Refining a minibinder against a Neisseria Sel1 repeat protein

The target is a Sel1 repeat family protein from Neisseria sp. 3986: MNFTPRKLLAPAAAALLCLSAPAPAGPADFKAAETAYESGNYTETFRLLLPEAGQGDAVAQYLIGVKYMTGDGVPQDYGQALTWFRKAAEQGAAIAQITIGAMYFSGEGVPQDFAQAFTWYRKAAEQGVARAQYSIGTMYALGKGVQQDFGQARFWLQKAAQNKNQEARNAALSALNDLNQMGR

The starting binder has 90 residues: DIYKFIVSYLFALKILLQEYPDMDEKEKDVLEDFGEFLVNGFSFDHDHDDDDSDDFKIKKSLLKSFKESDNPVEWIVKNWDKLKKAFKNP

Predicted complex (target, then binder):
């Protein structure tokens, strides 16, 4: 009777980085793009990444989104940034999902929209990302972008409190304690 | 500023997975845990009110060294044994 329940702990970390790589014959140019980036040649970095992003590489898509958001190597364009982040996020890139959520939550580059922020954070939270689980837990507790629901708040904060990262656990446990103090 | 280090890490990750295809799942977990610590270190990082355990100090020291590196890929390879010790599953 050999049972190993520990398999459930790995999926959260893998999802953060979007390792759903297509065929491994992929991009020889990541090394060249990295060299250009580290030397400050952001125009060349963009030129090298764009074909890979166009072929569907989620890391390249996210990196192109960052370049549009920061204006490094291309004129800043939050609309294009969101377009490229969305491509990566729809492939399951949790970092892109969190980034889109944060843009809508803060109103950076897009009009503030807590309902959209919640939708994107929930996608990352369902992949086990503790920061996203904490975010939607507090959004449920406050009724921000979603109808207030303390049961859902507790559920997601408890998931975040199971993360192996101690800082994520402590933040979630503190929020759970706040709910307990409110009699919720 | 945080995006600079996330970008550098994502480049390093992509290159390492291509150059070391025999990396097993435990080794991939080390890279993922380091990446998560990097991202959370900018999100949840608190100064002296944080956990100052020896384990956490080692992780913060590695993060600082990574931030100061000129070549993230070479840094990860050079520090691989330290990363495995710091980020192995208990």
């Amino acid at each position: 009777m050999n049972f190993t329940p520990r398999k459930l702990l790995a999926p959260a970390a893998a999802a953060l980085l979007c390792l759903s790589a297509p065929a491994p014959a992929g991009p020889a140019d990541f090394k060249a793009a990295e060299t250009a980036y580290e030397s400050g040649n952001y125009t060349e970095t963009f030129r090298l990444l764009l074909p890979e992003a166009g072929q569907g590489d989620a890391v390249a898509q996210y990196l192109i989104g960052v370049k549009y958001m920061t204006g490094d190597g291309v004129p800043q364009d939050y609309g294009q940034a969101l377009t490229w982040f969305r491509k990566a996020a729809e492939q399951g890139a949790a970092i892109a999902q969190i980034t889109i959520g944060a843009m809508y939550f803060s109103g950076e580059g897009v009009p503030q929209d807590f309902a959209q922020a919640f939708t994107w954070y929930r996608k990352a939270a369902e992949q086990g990302v503790a920061r996203a689980q904490y975010s939607i837990g507090t959004m449920y507790a406050l009724g921000k972008g979603v109808q207030q629901d303390f049961g859902q708040a507790r559920f997601w904060l408890q998931k975040a409190a199971q993360n192996k990262n101690q800082e994520a656990r402590n933040a979630a446990l503190s929020a759970l304690n706040d709910l307990n103090q409110m009699g919720r | 500023d945080i995006y600079k280090f996330i970008v550098s890490y994502l480049f390093a990750l992509k290159i390492l997975l291509q150059e070391y295809p025999d990396m097993d799942e435990k080794e991939k977990d080390v890279l993922e845990d380091f990446g998560e610590f990097l991202v959370n270190g900018f999100s949840f990082d608190h100064d002296h009110d944080d956990d100052d355990s020896d384990d956490f100090k080692i992780k913060k020291s590695l993060l600082k060294s990574f931030k100061e590196s000129d070549n993230p890929v070479e840094w990860i390879v050079k520090n691989w044994d330290k990363l495995k010790k710091a980020f192995k599953n208990p």

The binder's first helix lies across a hydrophobic target patch that includes Phe30, Tyr37, Leu49 and Leu63, bordered by charged Lys31, Glu34, Glu38 and Asp57. Its second helix and the following loop reach the target's nonpolar stretch around Leu17 and a more polar region around Arg131 and Glu167. All structures and binding outcomes here are computed, not measured.

Each step mutates the baseline, the best binder so far, and only improvements are carried forward.

Tyr9Lys with Asn40Tyr is predicted to be far worse. Originally, Tyr9 rests against target Leu17 and Asn40 against target Asn165, but the variant cannot be placed reliably. A charge beside leucine or an oversized ring could be responsible.

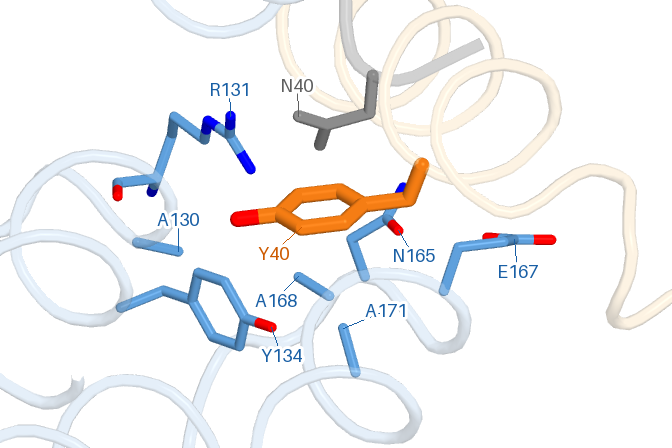
Asn40Tyr near target Arg131, Asn165 and Glu167, with the old side chain gray, the new one orange and target residues blue. The close-ups each come from a single predicted structure, whose polar contacts are dashed; a bond that most other predictions lack is treated as absent in the text.

The Lys14Ala change decreases predicted affinity. Alanine still touches target Phe30 but loses the salt bridge to target Asp57, and the binder shifts. The charge pair probably helps hold the first helix in place.

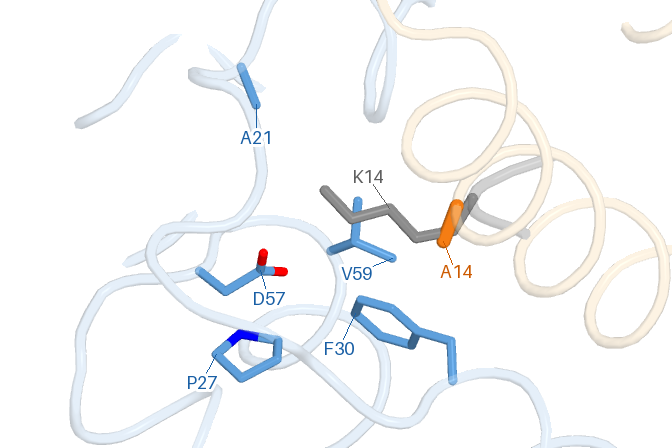
Lys14Ala with target Phe30, Asp57 and Val59.

The Lys28Leu variant is expected to bind more strongly and becomes the baseline. Lysine had no stable partner, whereas leucine meets target Leu9, suggesting that a nonpolar side chain suits this part of the second helix.

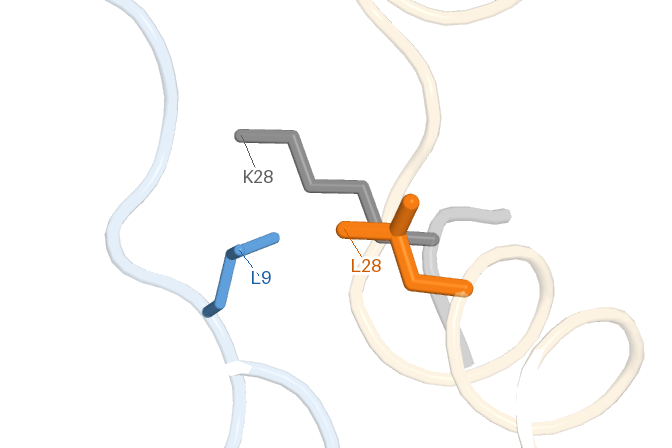
Lys28Leu with target Leu9.

Glu19Asp with Phe44Tyr has essentially no predicted effect. The shorter acid loses its packing against target Lys31 but keeps the salt bridge. The ring moves from target Arg131 and Ala171 to Glu167, while binder Phe42 takes up contact with Arg131, perhaps compensating.

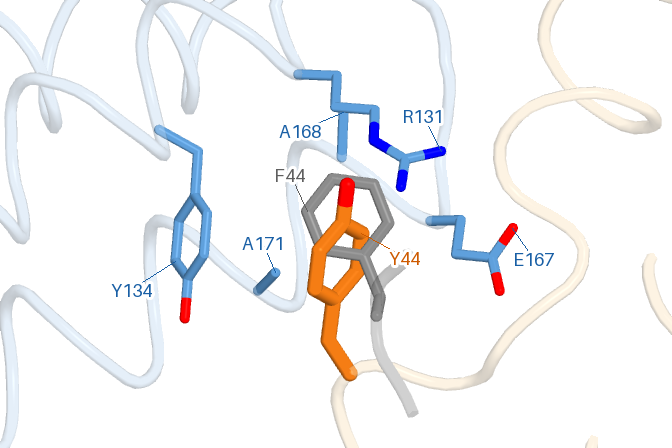
Phe44Tyr with target Arg131, Glu167 and Ala171.

In a word, the prediction for Asn71Asp is neutral. This loop position had no lasting contact, and the new acid lies near target Glu34, apparently at little cost despite the like charges.

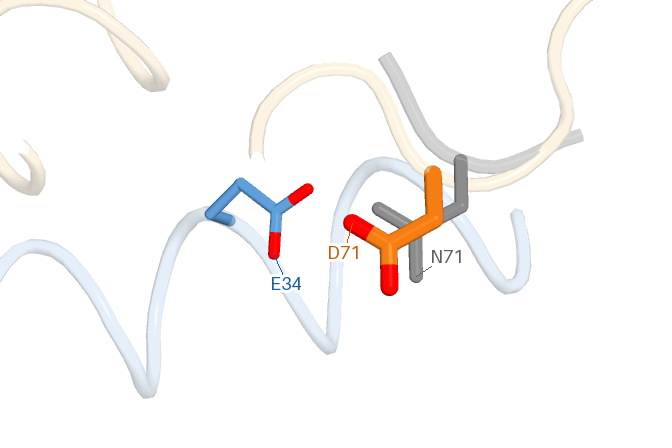
Asn71Asp with target Glu34.

Together, Val7Phe and Phe11Val lower predicted affinity. Phe7 reaches target Thr45, Leu49 and Lys67, but Val11 gives up the hydrophobic patch and touches only target Glu34. Hydrogen bonds to target Tyr37 and Glu38 also disappear. Moving the ring one helical turn seems not to replace what is lost.

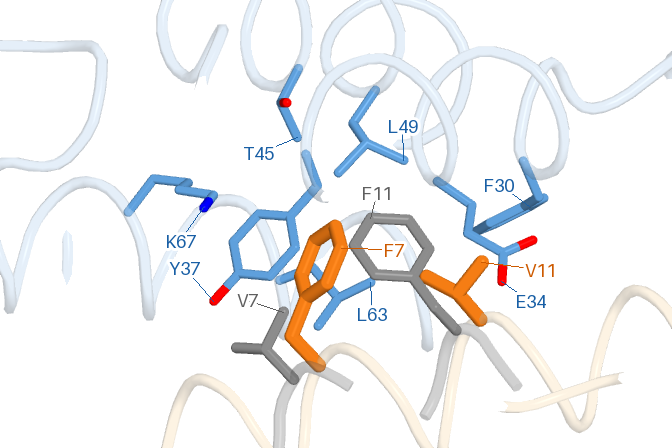
Val7Phe and Phe11Val with target Phe30, Tyr37, Leu49 and Leu63.

The Glu25Asp variant is predicted to bind about as strongly as the baseline. Glutamate only grazed target Ala10, while aspartate contacts target Thr4 and Leu9. Binder Glu32 loses a hydrogen bond to the backbone of target Ala13, possibly offsetting the gain.

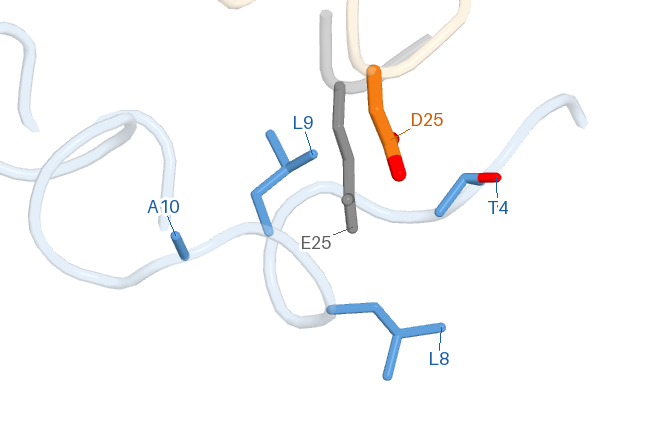
Glu25Asp with target Thr4, Leu9 and Ala10.

Ser8Arg is computed to be favorable and is kept. A hydrogen bond to target Glu38 becomes a salt bridge. The long, positive side chain appears to suit this acidic rim, even though hydrogen bonds to target Tyr37 and Ala13 are lost elsewhere.

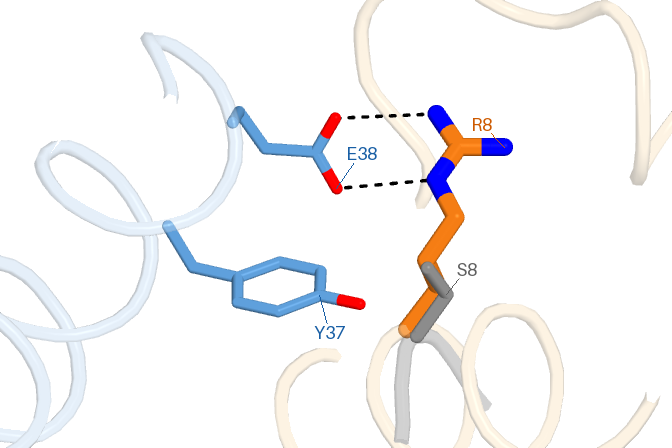
Ser8Arg with target Tyr37 and Glu38.

The computed verdict on Glu32Phe is neutral. Phenylalanine retains contact with target Ala13 and adds Leu17, so extra hydrophobic contact does not by itself ensure a gain.

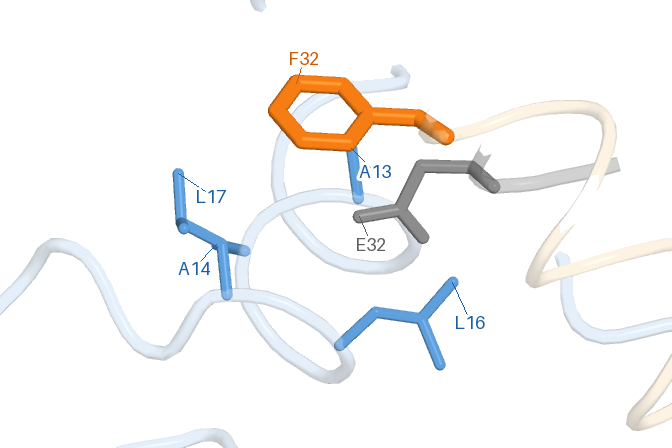
Glu32Phe with target Ala13 and Leu17.

Combining Phe11Trp and Pro72Glu sharply decreases predicted affinity. Tryptophan keeps much of the patch but loses target Tyr37 and Thr45. Where proline rested on target Glu38, glutamate brings negative charge close to both Glu34 and Glu38, and binder Arg8 loses its salt bridge. Repulsion and crowding may both contribute.

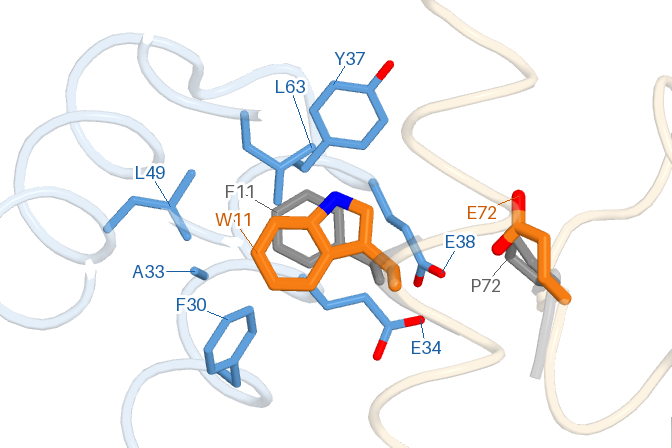
Phe11Trp and Pro72Glu with target Phe30, Glu34, Tyr37 and Glu38.

The variant carrying Ile15Phe and Asn89Gln is expected to bind far more weakly. Isoleucine spanned target Phe30, Lys31 and Glu34, but phenylalanine touches only Lys31, whose salt bridge to binder Glu19 breaks. Position 89 merely brushes target Lys164 either way, so a poorly fitting ring is the likelier cause, though it is not tested alone.

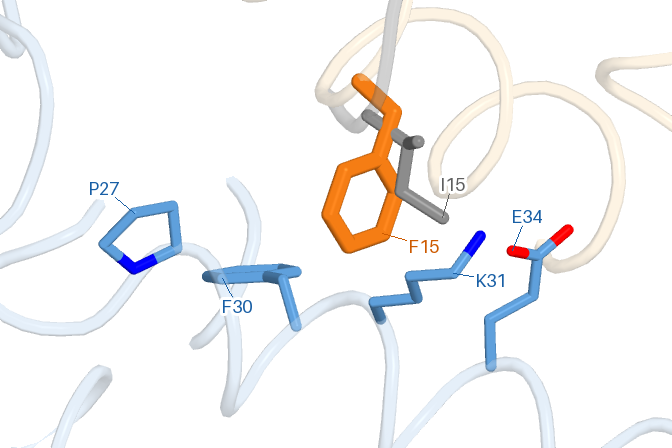
Ile15Phe with target Phe30, Lys31 and Glu34.

Phe56Tyr has no appreciable computed effect. The ring stays against target Gln166 and Glu167 and adds a hydrogen bond to the latter, which may only repay the cost of displacing water.

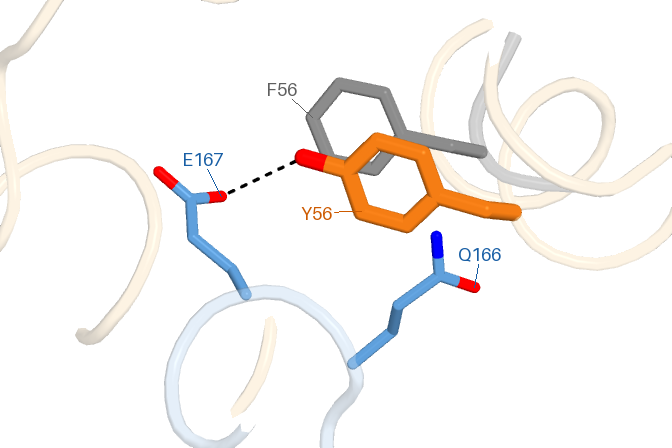
Phe56Tyr with target Gln166 and Glu167.

Phe11Leu with Ile15Val is predicted to be better, and both enter the baseline. Both smaller residues lose target Phe30, and Leu11 also loses Thr45, but their other contacts persist. Binder Arg8 now lies against target Tyr37 and Glu38, and binder Val73 against target Glu34. Modest trimming may let neighboring residues settle closer, although neither mutation can take sole credit.

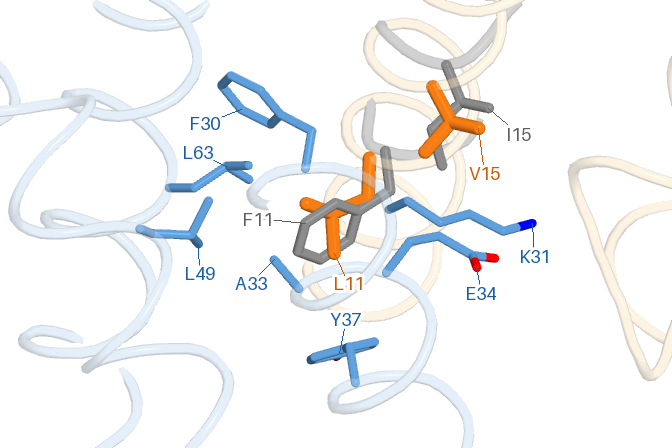
Phe11Leu and Ile15Val with target Phe30, Lys31, Tyr37 and Leu63.

Glu36Asp and Ser53Gly leave predicted affinity about unchanged. Either acid only skims target Leu16 and Asn163, while glycine drops serine's hydrogen bonds to target Gln166. Those loop bonds appear to contribute little.

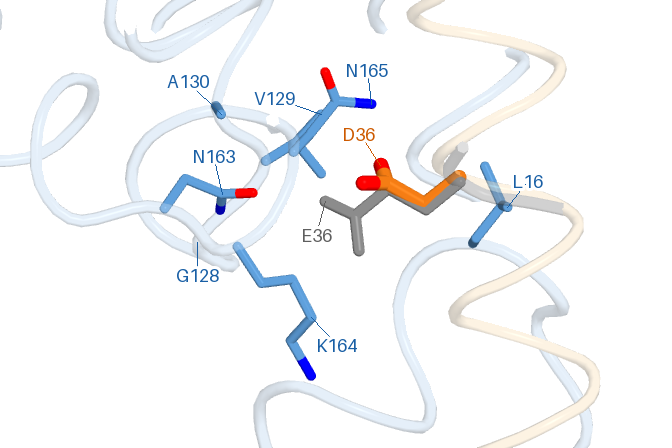
Glu36Asp with target Leu16, Val129 and Asn163.

With Leu11Lys and Glu19Asp, predicted binding is far weaker, and no reliable pose emerges. Leu11 sat among target Tyr37, Leu49 and Leu63, while Glu19 paired with target Lys31. Since Glu19Asp was tolerated in an earlier pairing, burying lysine's charge is the more plausible problem.

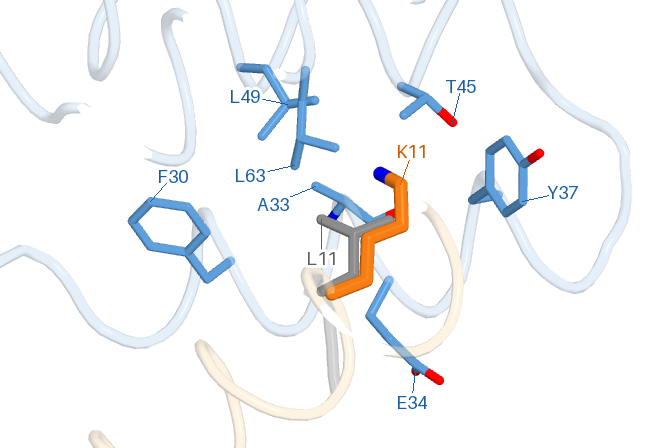
Leu11Lys laid onto the baseline pose, with target Tyr37, Leu49 and Leu63.

Leu28Asp is computed to be strongly unfavorable, again leaving the binder's placement uncertain. Leu28 has no persistent target contact in this baseline, so lost contacts do not explain the result. Aspartate may weaken the helix or sit badly near the target's nonpolar stretch.

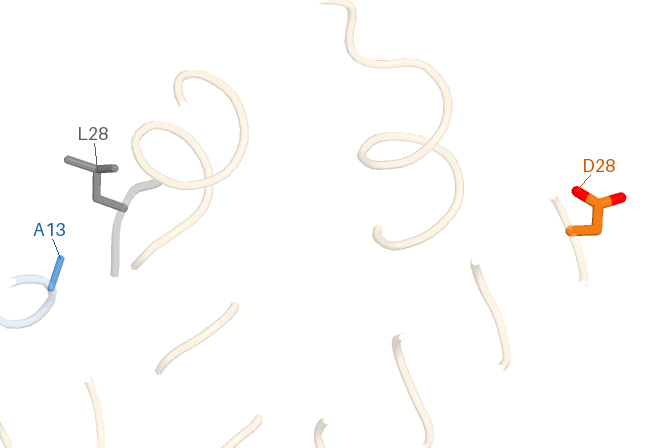
Leu28Asp laid onto the baseline pose, with target Ala13.

Val7Thr with Val73Ser comes out better in the prediction, and both are kept. Threonine preserves contact with target Tyr37 and Leu63 but loses Val66. Serine replaces valine's packing against target Glu34 with hydrogen bonds to Glu34 and Lys31, and binder Asn71 also bonds to that lysine. This polar network plausibly explains the gain, but the two mutations are not separated.

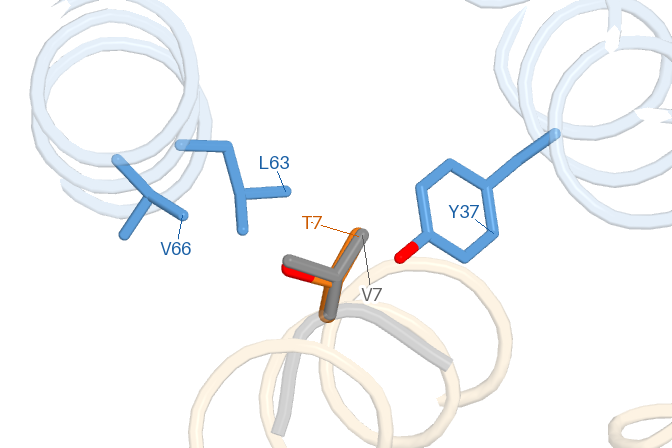
Val7Thr with target Tyr37, Leu63 and Val66.

The best design carries Val7Thr, Ser8Arg, Phe11Leu, Ile15Val, Lys28Leu and Val73Ser. Its interface is modelled with confidence, and it is predicted to bind far better than the starting design.

Its sequence is: DIYKFITRYLLALKVLLQEYPDMDEKELDVLEDFGEFLVNGFSFDHDHDDDDSDDFKIKKSLLKSFKESDNPSEWIVKNWDKLKKAFKNP

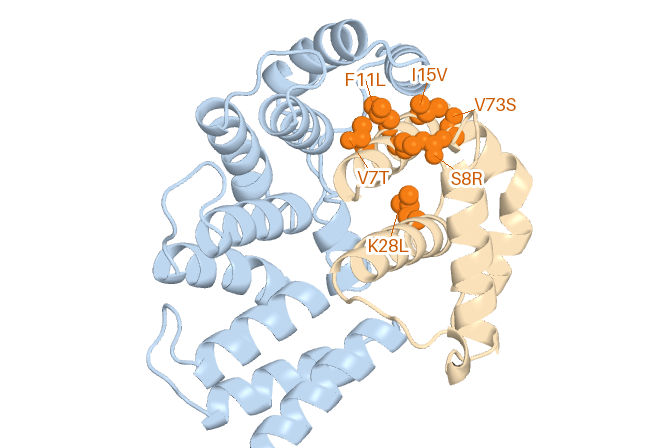
The whole complex, with the target pale blue, the binder pale orange and side chains that differ from the start as orange spheres.

Against this target, the predictions favor a first helix with moderately sized nonpolar residues, Leu11 and Val15, on the hydrophobic patch, and a compact residue such as threonine at position 7. Around that core they favor complementary polar groups: binder Arg8 for target Glu38, Lys14 for Asp57, an acid at 19 for Lys31, and Ser73 for Lys31 and Glu34. Leucine is preferred at binder position 28, while the contacts near target Gln166 and Glu167 tolerate modest changes.

The predictions argue against removing the binder's Lys14 or placing a charge at 28. Less certainly, because the evidence comes from paired mutations, they also discourage lysine at 9 or 11, valine or tryptophan at 11, aromatic rings at 7, 15 or 40, and an acid at 72 facing the target's Glu34 and Glu38.